Student: The target is an LptE family protein, with this sequence: MILGVLAASLAACGYRLAGQSTKLPDPVRTIAIPVFANDTAEPDLELTVTRAVTEKFQHDGRLAVVPSAGADSVLTATITGYTLEPMAYDAENKATQYRVRLKVKIKFEDKVGQGVAIERAVNAQWDYKLGASITQAETARQDAIIEAARYLGDRLIGLLLEGF

The starting minibinder is: WPKEKFEKIKRYLNQKNLTLEQIQQIIQQEYQEWKFLLDYFKNDNDEEEKEELKEFLKELLELMKEYQKKFKKKKFLKR

Computed backbone of the complex, before any changes:
């Protein structure tokens, strides 16, 4: 029983334990996440995206989020694309569902280890329905931006701390 | 909400050292986004909301003209 449970747990637990350790060197314990640059025409997008990503790293907890001065590592990023794409139509060929897409170019720099730098383009998306009014459509779009930003945060955690 | 959004746009444009072309692109994209919603809901009965959006679109065009004049004046003063 103990050996059999350990073997099954080692298959899942071993995967999880290996996947739970970071790919970063041991001295990297803190991360700075300066406000992202915004190269899109959508105002304040950088504030929404930076907040969502920062919250994801804070919730993950493997790296403490700190100010840039003295941080072990820095994640800098530029939001390079913001698009809305129709995804569904009603019987009158009127678009009823849209997809928010965020394109972000990131640069992660290890300041205390071997000086590793990771540069990647990362995409995130979230679908929304327009609803019944102009106000509802705008609220839904803003909510979808937040959700896409949260998805981006999950993608970045995977990329930087788990290797994918 | 249109007034709050308009003030956010003005603040965003003032925070960066943007070229006239970049400012025009930002204003044009905002205009097109709101114009799309106005057209999408044009058959809706909420005439007050549509009129508020029409006024916001007009203000965006006026803002673009203000920046065009500002950059023309700035270029003249560099002489």
């Amino acid at each position: 029983m103990i050996l059999g449970v350990l073997a099954a747990s080692l298959a899942a637990c071993g995967y999880r334990l290996a996947g739970q350790s970071t790919k970063l060197p041991d001295p990297v314990r803190t991360i700075a996440i300066p406000v992202f640059a915004n190269d899109t025409a959508e105002p304040d997008l950088e504030l929404t995206v930076t907040r969502a990503v920062t919250e994801k790293f804070q919730h993950d907890g493997r790296l403490a989020v700190v100010p840039s001065a003295g941080a072990d590592s820095v994640l800098t990023a530029t939001i390079t694309g913001y698009t809305l794409e129709p995804m569904a139509y009603d019987a009158e060929n009127k678009a009823t569902q849209y997809r928010v897409r965020l394109k972000v170019k990131i640069k992660f720099e290890d300041k205390v280890g071997q000086g590793v730098a990771i540069e990647r383009a990362v995409n995130a998306q979230w679908d929304y329905k327009l609803g019944a009014s102009i106000t509802q459509a705008e609220t839904a779009r803003q909510d979808a931006i937040i959700e896409a930003a949260r998805y981006l945060g999950d993608r970045l955690i995977g990329l930087l701390l788990e290797g994918f | 909400w249109p007034k709050e959004k308009f003030e956010k746009i003005k603040r965003y444009l003032n925070q960066k050292n943007l070229t006239l072309e970049q400012i025009q692109q930002i204003i044009q994209q905002e205009y097109q986004e709101w114009k799309f919603l106005l057209d999408y809901f044009k058959n809706d009965n909420d005439e007050e909301e549509k009129e508020e959006l029409k006024e916001f679109l007009k203000e965006l065009l006026e803002l673009m003209k203000e920046y065009q004049k500002k950059f023309k004046k700035k270029k003249f003063l560099k002489r």

Tutor: Every structure and effect we discuss rests on computational prediction, not measurement.

Student: In the first trial, is the binder change Lys16Arg tolerated without loss of affinity?

Tutor: Yes, predicted affinity is about the same. Lys16, in a loop, hydrogen-bonds to the backbone of target Asn38, while arginine only grazes target Glu46. That bond may therefore matter little. The starting sequence remains the working design.

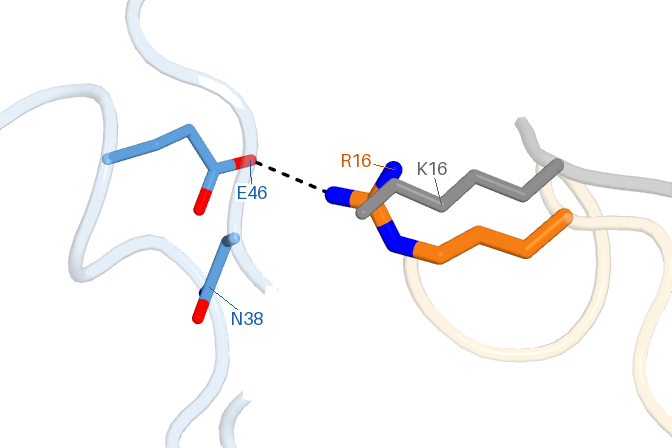
Lys16Arg near target Asn38 and Glu46, with the old side chain gray, the new one orange and target residues blue. In every panel, a dashed line is a polar contact in that particular model; a bond that most other predictions lack is treated as absent in the text.

Student: What's Lys5Asp likely to do to binding?

Tutor: Diminish it, the prediction says. Lys5, in the first helix, forms a salt bridge with target Glu42, though it also lies near target Arg141. The variant has no reliable placement, but aspartate plausibly turns the attraction to Glu42 into repulsion.

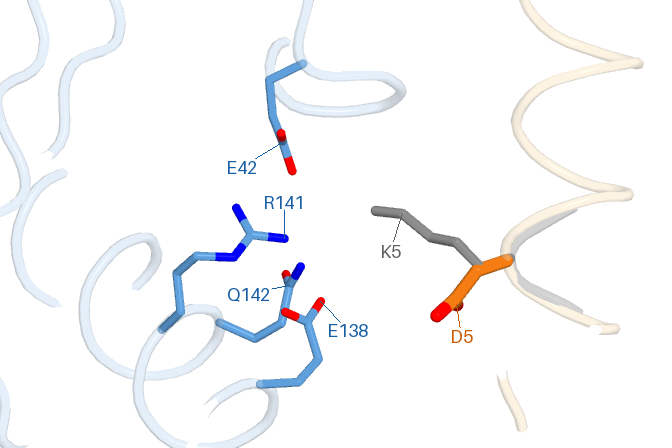
Lys5Asp laid onto the earlier pose, with target Glu42, Glu138, Arg141 and Gln142.

Student: Does the Tyr40Thr variant hold on to the target more tightly?

Tutor: Seemingly not; its modelled grip loosens. Tyr40, in the second helix, rests against target Lys94 and Leu130 and hydrogen-bonds to Lys94 and the Ala95 backbone. Threonine's contacts are uncertain, but it is probably too short to cover that surface.

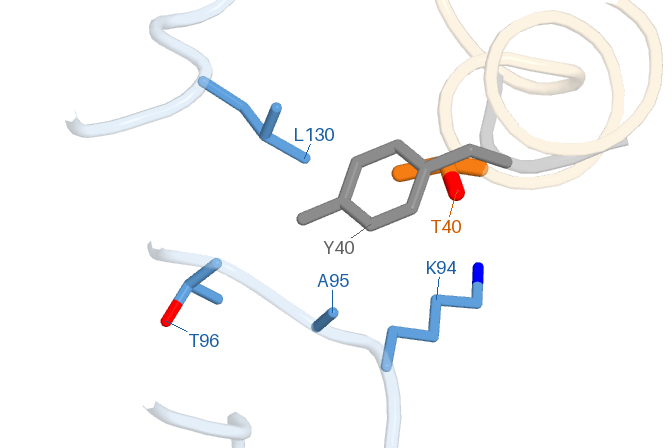
Tyr40Thr beside target Lys94, Ala95, Thr96 and Leu130.

Student: Does Glu33Asp with Tyr40Phe help or hurt?

Tutor: It hurts predicted binding and leaves the pose unsettled. Glu33, in the second helix, sits near the like-charged target Glu42, and aspartate keeps that charge. Phenylalanine lacks the hydroxyl that presumably bonds to target Ala95. Either change could be responsible.

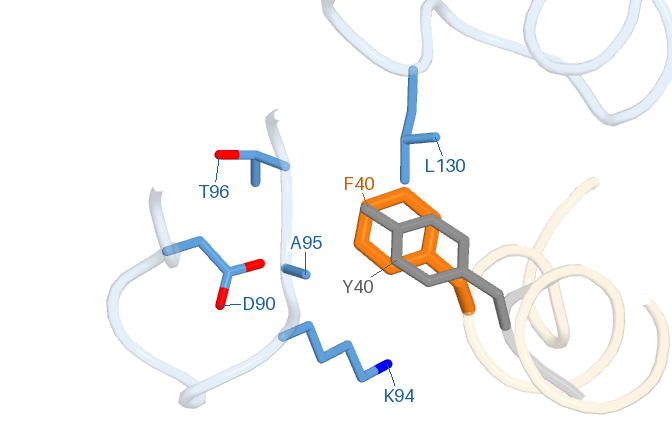
Tyr40Phe with target Asp90, Lys94, Ala95, Thr96 and Leu130.

Student: Would Phe41Leu compromise the binder's hold on the target?

Tutor: Yes, a weaker hold is expected. Phe41, in the second helix, lies across target Gly131, Ala132, Ser133, Ile134 and Ala137. The variant cannot be placed with confidence, but the smaller leucine probably covers less of this patch than a flat ring.

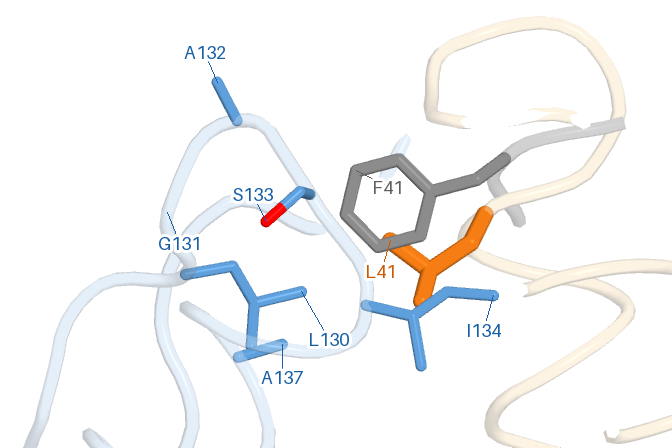
Phe41Leu against target Leu130 through Ile134 and Ala137.

Student: Is Leu53Arg tolerated without loss of affinity?

Tutor: No, predicted affinity falls. Leu53, in the third helix, touches target Ile134. No dependable pose emerges for arginine, whose charge presumably suits that hydrophobic neighbour poorly.

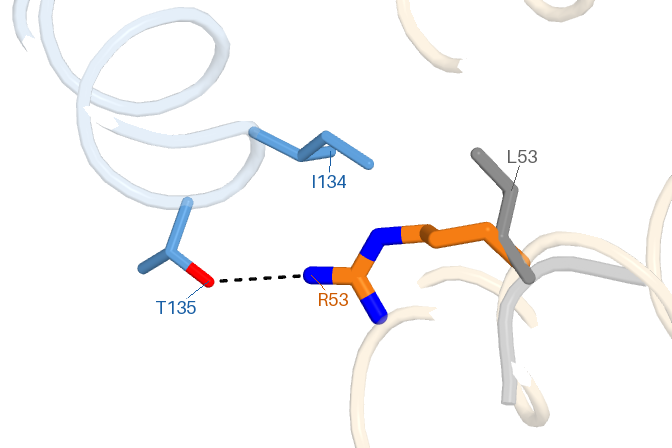
Leu53Arg near target Ile134 and Thr135.

Student: What are Phe36Arg and Phe41Leu together likely to do?

Tutor: Diminish binding, as modelled. Phe36, in the second helix, contacts target Tyr98 and Leu130, so the pair removes rings from neighbouring patches. The new arrangement is unclear, and since Phe41Leu is unfavorable alone, arginine's share is unknown.

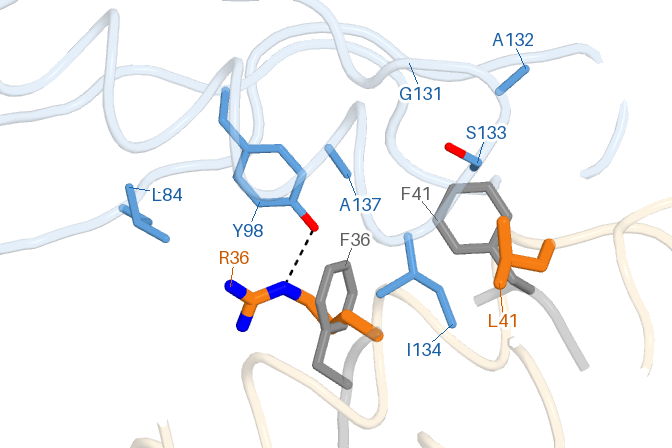
Phe36Arg and Phe41Leu with target Leu84, Tyr98, Ile134 and Ala137.

Student: Does the Ile26Glu variant hold on more tightly?

Tutor: Seemingly not; the computed grip weakens. Ile26, in the second helix, leans on target Ala41. Glutamate's position is uncertain, but it may spoil this nonpolar contact and bring negative charge toward target Glu42.

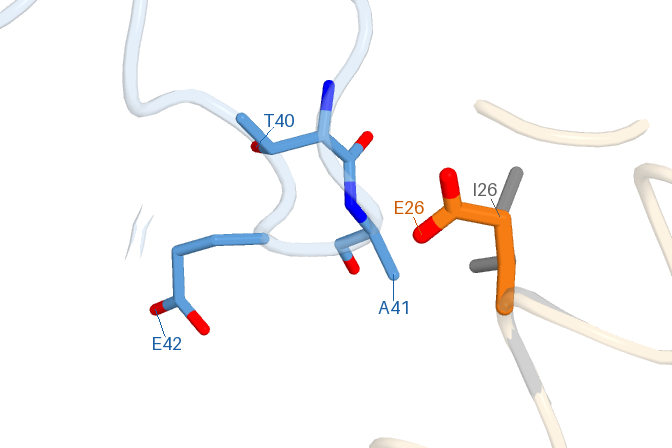
Ile26Glu laid onto the earlier pose, with target Thr40, Ala41 and Glu42.

Student: Does Tyr12Phe with Glu49Gln help or hurt?

Tutor: It hurts, by prediction. Tyr12, in the first helix, hydrogen-bonds to target Asn38 and the Thr40 backbone. Glu49, in the third, bonds to the side chain and backbone of target Thr135. Losing the hydroxyl or the carboxylate could weaken these bonds, but the pose is unreliable and the effects cannot be separated.

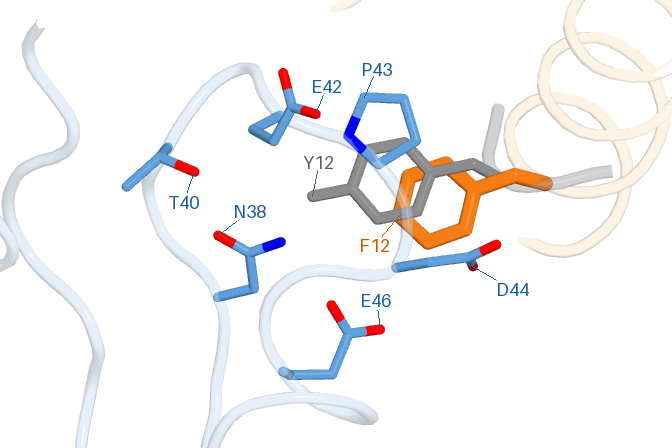
Tyr12Phe laid onto the earlier pose, with target Asn38, Thr40 and Pro43.

Student: Would Phe36Tyr with Leu37Trp compromise the hold?

Tutor: Yes, the predicted hold suffers. Phe36 meets target Tyr98 and Leu130, and its neighbour Leu37 meets target Ala137. Both replacements add bulk and might crowd the interface, though no trustworthy pose confirms this. The working design is still the starting one.

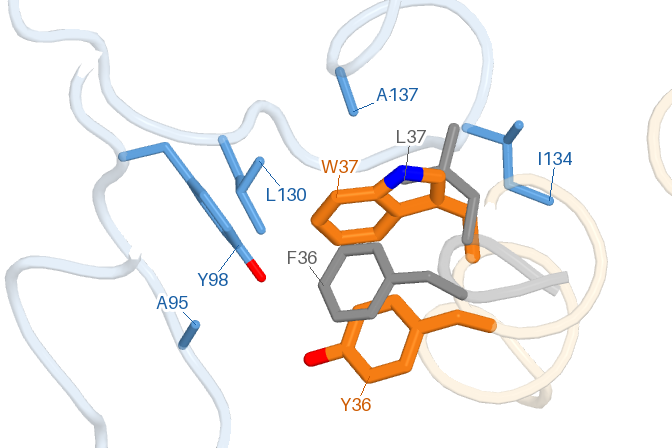
Phe36Tyr and Leu37Trp with target Tyr98, Leu130, Ile134 and Ala137.

Student: Is Glu30Lys tolerated without loss of affinity?

Tutor: Yes, and predicted affinity even improves greatly. Glu30, in the second helix, places a negative charge close to target Glu42. Lysine forms a salt bridge there instead, and trading repulsion for attraction apparently outweighs its closeness to target Arg141. Binder Lys5 also gains a salt bridge with target Glu138, and binder Tyr12 engages target Asn38 more fully. Glu30Lys joins the working design.

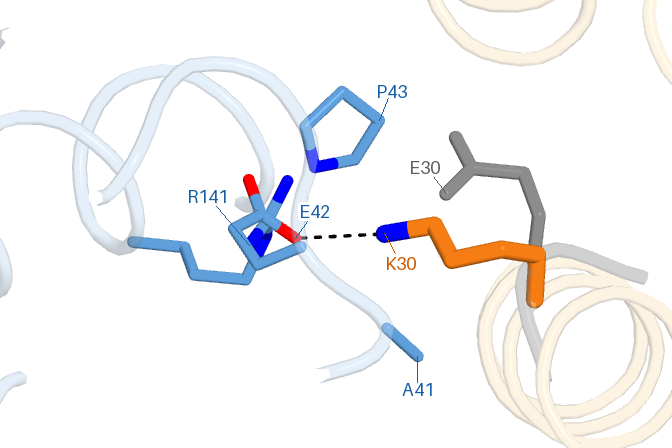
Glu30Lys among target Ala41, Glu42, Pro43 and Arg141.

Student: What are Tyr40Trp and Phe41Tyr likely to do to binding?

Tutor: Diminish it sharply, according to the prediction. Tryptophan keeps tyrosine's packing but loses the hydrogen bond to the target Ala95 backbone. Tyr41 keeps its patch and adds bonds to the backbone of target Gly131 and Ser133, while binder Tyr12 loses its packing against target Asn38. These contacts don't explain so large a drop.

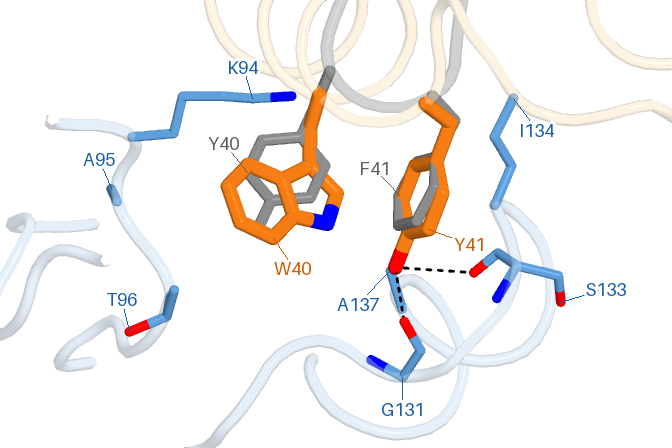
Tyr40Trp and Phe41Tyr with target Lys94, Ala95, Gly131 and Ser133.

Student: Does the Glu49Tyr variant hold on more tightly?

Tutor: Seemingly not; its modelled grip is far looser. Tyrosine still touches target Ile134 but loses glutamate's hydrogen bonds to Thr135. That residue lies at the start of a target helix, where exposed backbone amides generally welcome a carboxylate. Elsewhere, binder Trp1 leaves target Ile134 and binder Tyr12 loses its bonds to target Asn38. New packing around target Pro43 and Asp44 apparently cannot compensate.

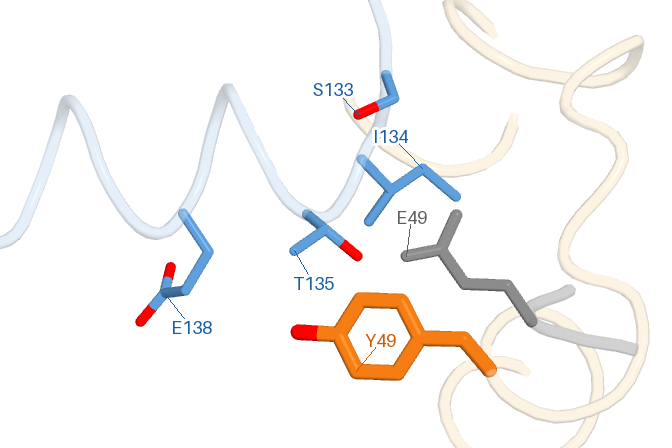
Glu49Tyr beside target Ser133, Ile134, Thr135 and Glu138.

Student: Does Leu37Ser with Phe41Tyr help or hurt?

Tutor: It hurts predicted binding badly. In the working design, Leu37 and Phe41 both contact target Ile134, and the variant has no convincing placement. Added polarity may disrupt this hydrophobic cluster. Phe41Tyr again accompanies a large drop, but neither pairing isolates it.

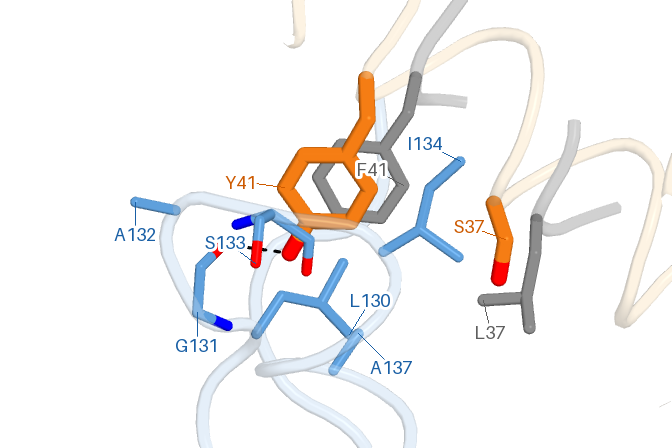
Leu37Ser and Phe41Tyr with target Leu130 through Ile134 and Ala137.

Student: Would Phe36Met compromise the hold?

Tutor: Unlikely; the hold is predicted to tighten. Methionine keeps the contact with target Tyr98 and gives up Leu130. Along the same binder helix, Gln29 gains a hydrogen bond to the target Tyr82 backbone, Glu33 meets target Leu84 and Leu37 meets target Ala137, although Tyr40 loses its bond to target Ala95. A flexible side chain may let the helix settle better. The working design now carries Glu30Lys and Phe36Met.

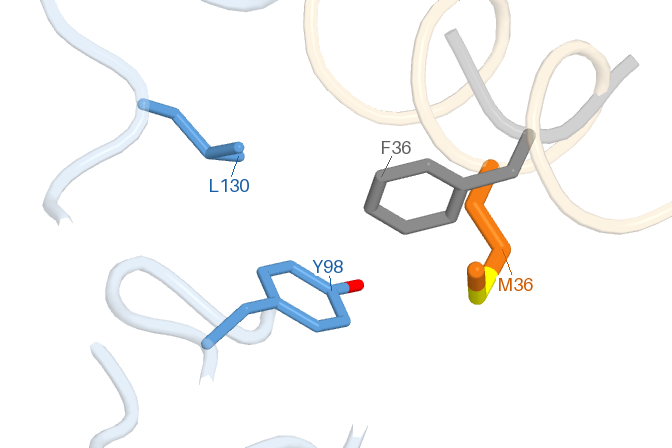
Phe36Met beside target Tyr98 and Leu130.

Student: Are Trp1Met and Lys5Met tolerated without loss of affinity?

Tutor: Yes, and computed affinity rises. At the binder's tip, Trp1 touches target Ile134, whereas Met1 lies against target Thr135 and Glu138. Met5 rests on target Pro43, giving up lysine's salt bridge with Glu138 but removing a positive charge near Arg141. Binder Lys8 loses a salt bridge with target Asp44, and binder Leu37 eases off target Ala137. New packing and reduced repulsion may outweigh these losses, though neither change can be credited alone. Both enter the working design.

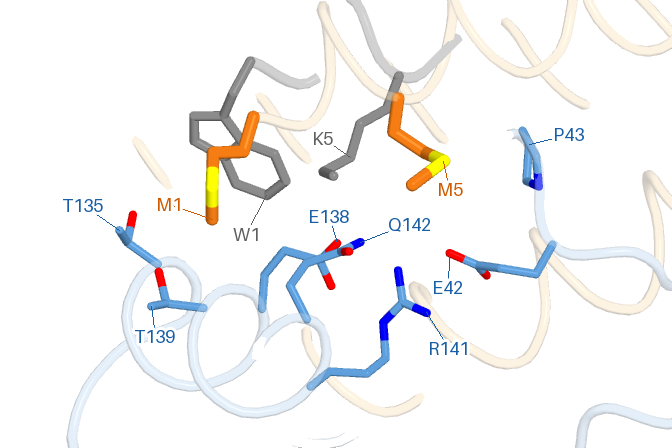
Trp1Met and Lys5Met with target Pro43, Thr135, Glu138 and Arg141.

Student: What are Tyr12Glu and Leu37Trp likely to do to binding?

Tutor: They are expected to diminish it greatly. Tyr12 packs against target Asn38 and Pro43 and hydrogen-bonds to Asn38 and Thr40, while binder Leu37 only brushes target Leu130 and Ala137. The variant's pose is unresolved. Glutamate removes the ring and adds charge near an acidic target loop, and tryptophan may be too bulky, so either could contribute.

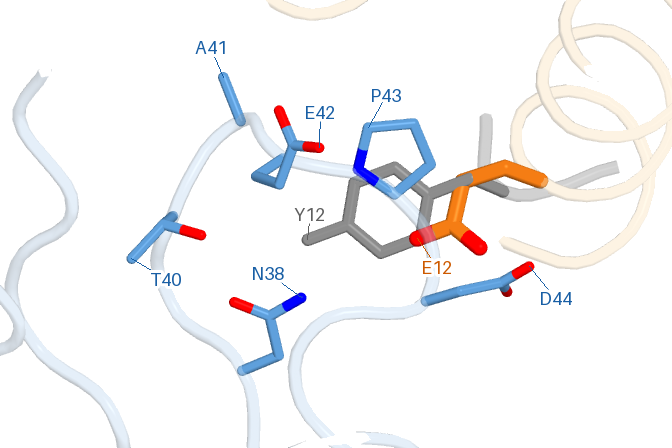
Tyr12Glu with target Asn38, Thr40, Glu42, Pro43 and Asp44.

Student: Which design is best overall?

Tutor: The one carrying Trp1Met, Lys5Met, Glu30Lys and Phe36Met, which has a confidently modelled interface and is predicted to bind far better than the start: MPKEMFEKIKRYLNQKNLTLEQIQQIIQQKYQEWKMLLDYFKNDNDEEEKEELKEFLKELLELMKEYQKKFKKKKFLKR

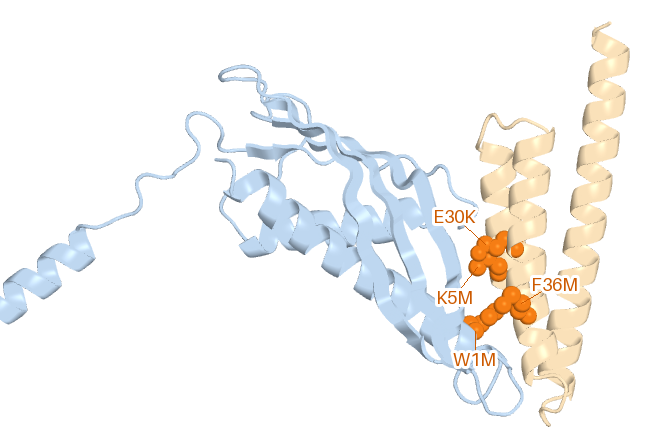
The final complex, with the target pale blue, the binder pale orange and the changed side chains as orange spheres.

Student: So what does this target want from a binder?

Tutor: The predictions favor a positive side chain at binder position 30, facing target Glu42, and flexible methionine at 36, against target Tyr98. Methionines at 1 and 5 are favored as a pair. They also favor keeping the binder's hydrophobic contacts: Phe41 and Leu53 around target Ile134, Ile26 on target Ala41, and Tyr40 against target Lys94 and Leu130. Binder Glu49 supplies hydrogen bonds to target Thr135, and binder Tyr12 to target Asn38 and Thr40, although Tyr12 is only varied alongside other changes.

They argue against acidic residues at binder positions 5, 26 and 30, arginine at 53, smaller side chains at 40 or 41, and tyrosine at 49. With less certainty, since these come in pairs, they also disfavor tryptophan at 37 or 40, serine at 37 and tyrosine at 41.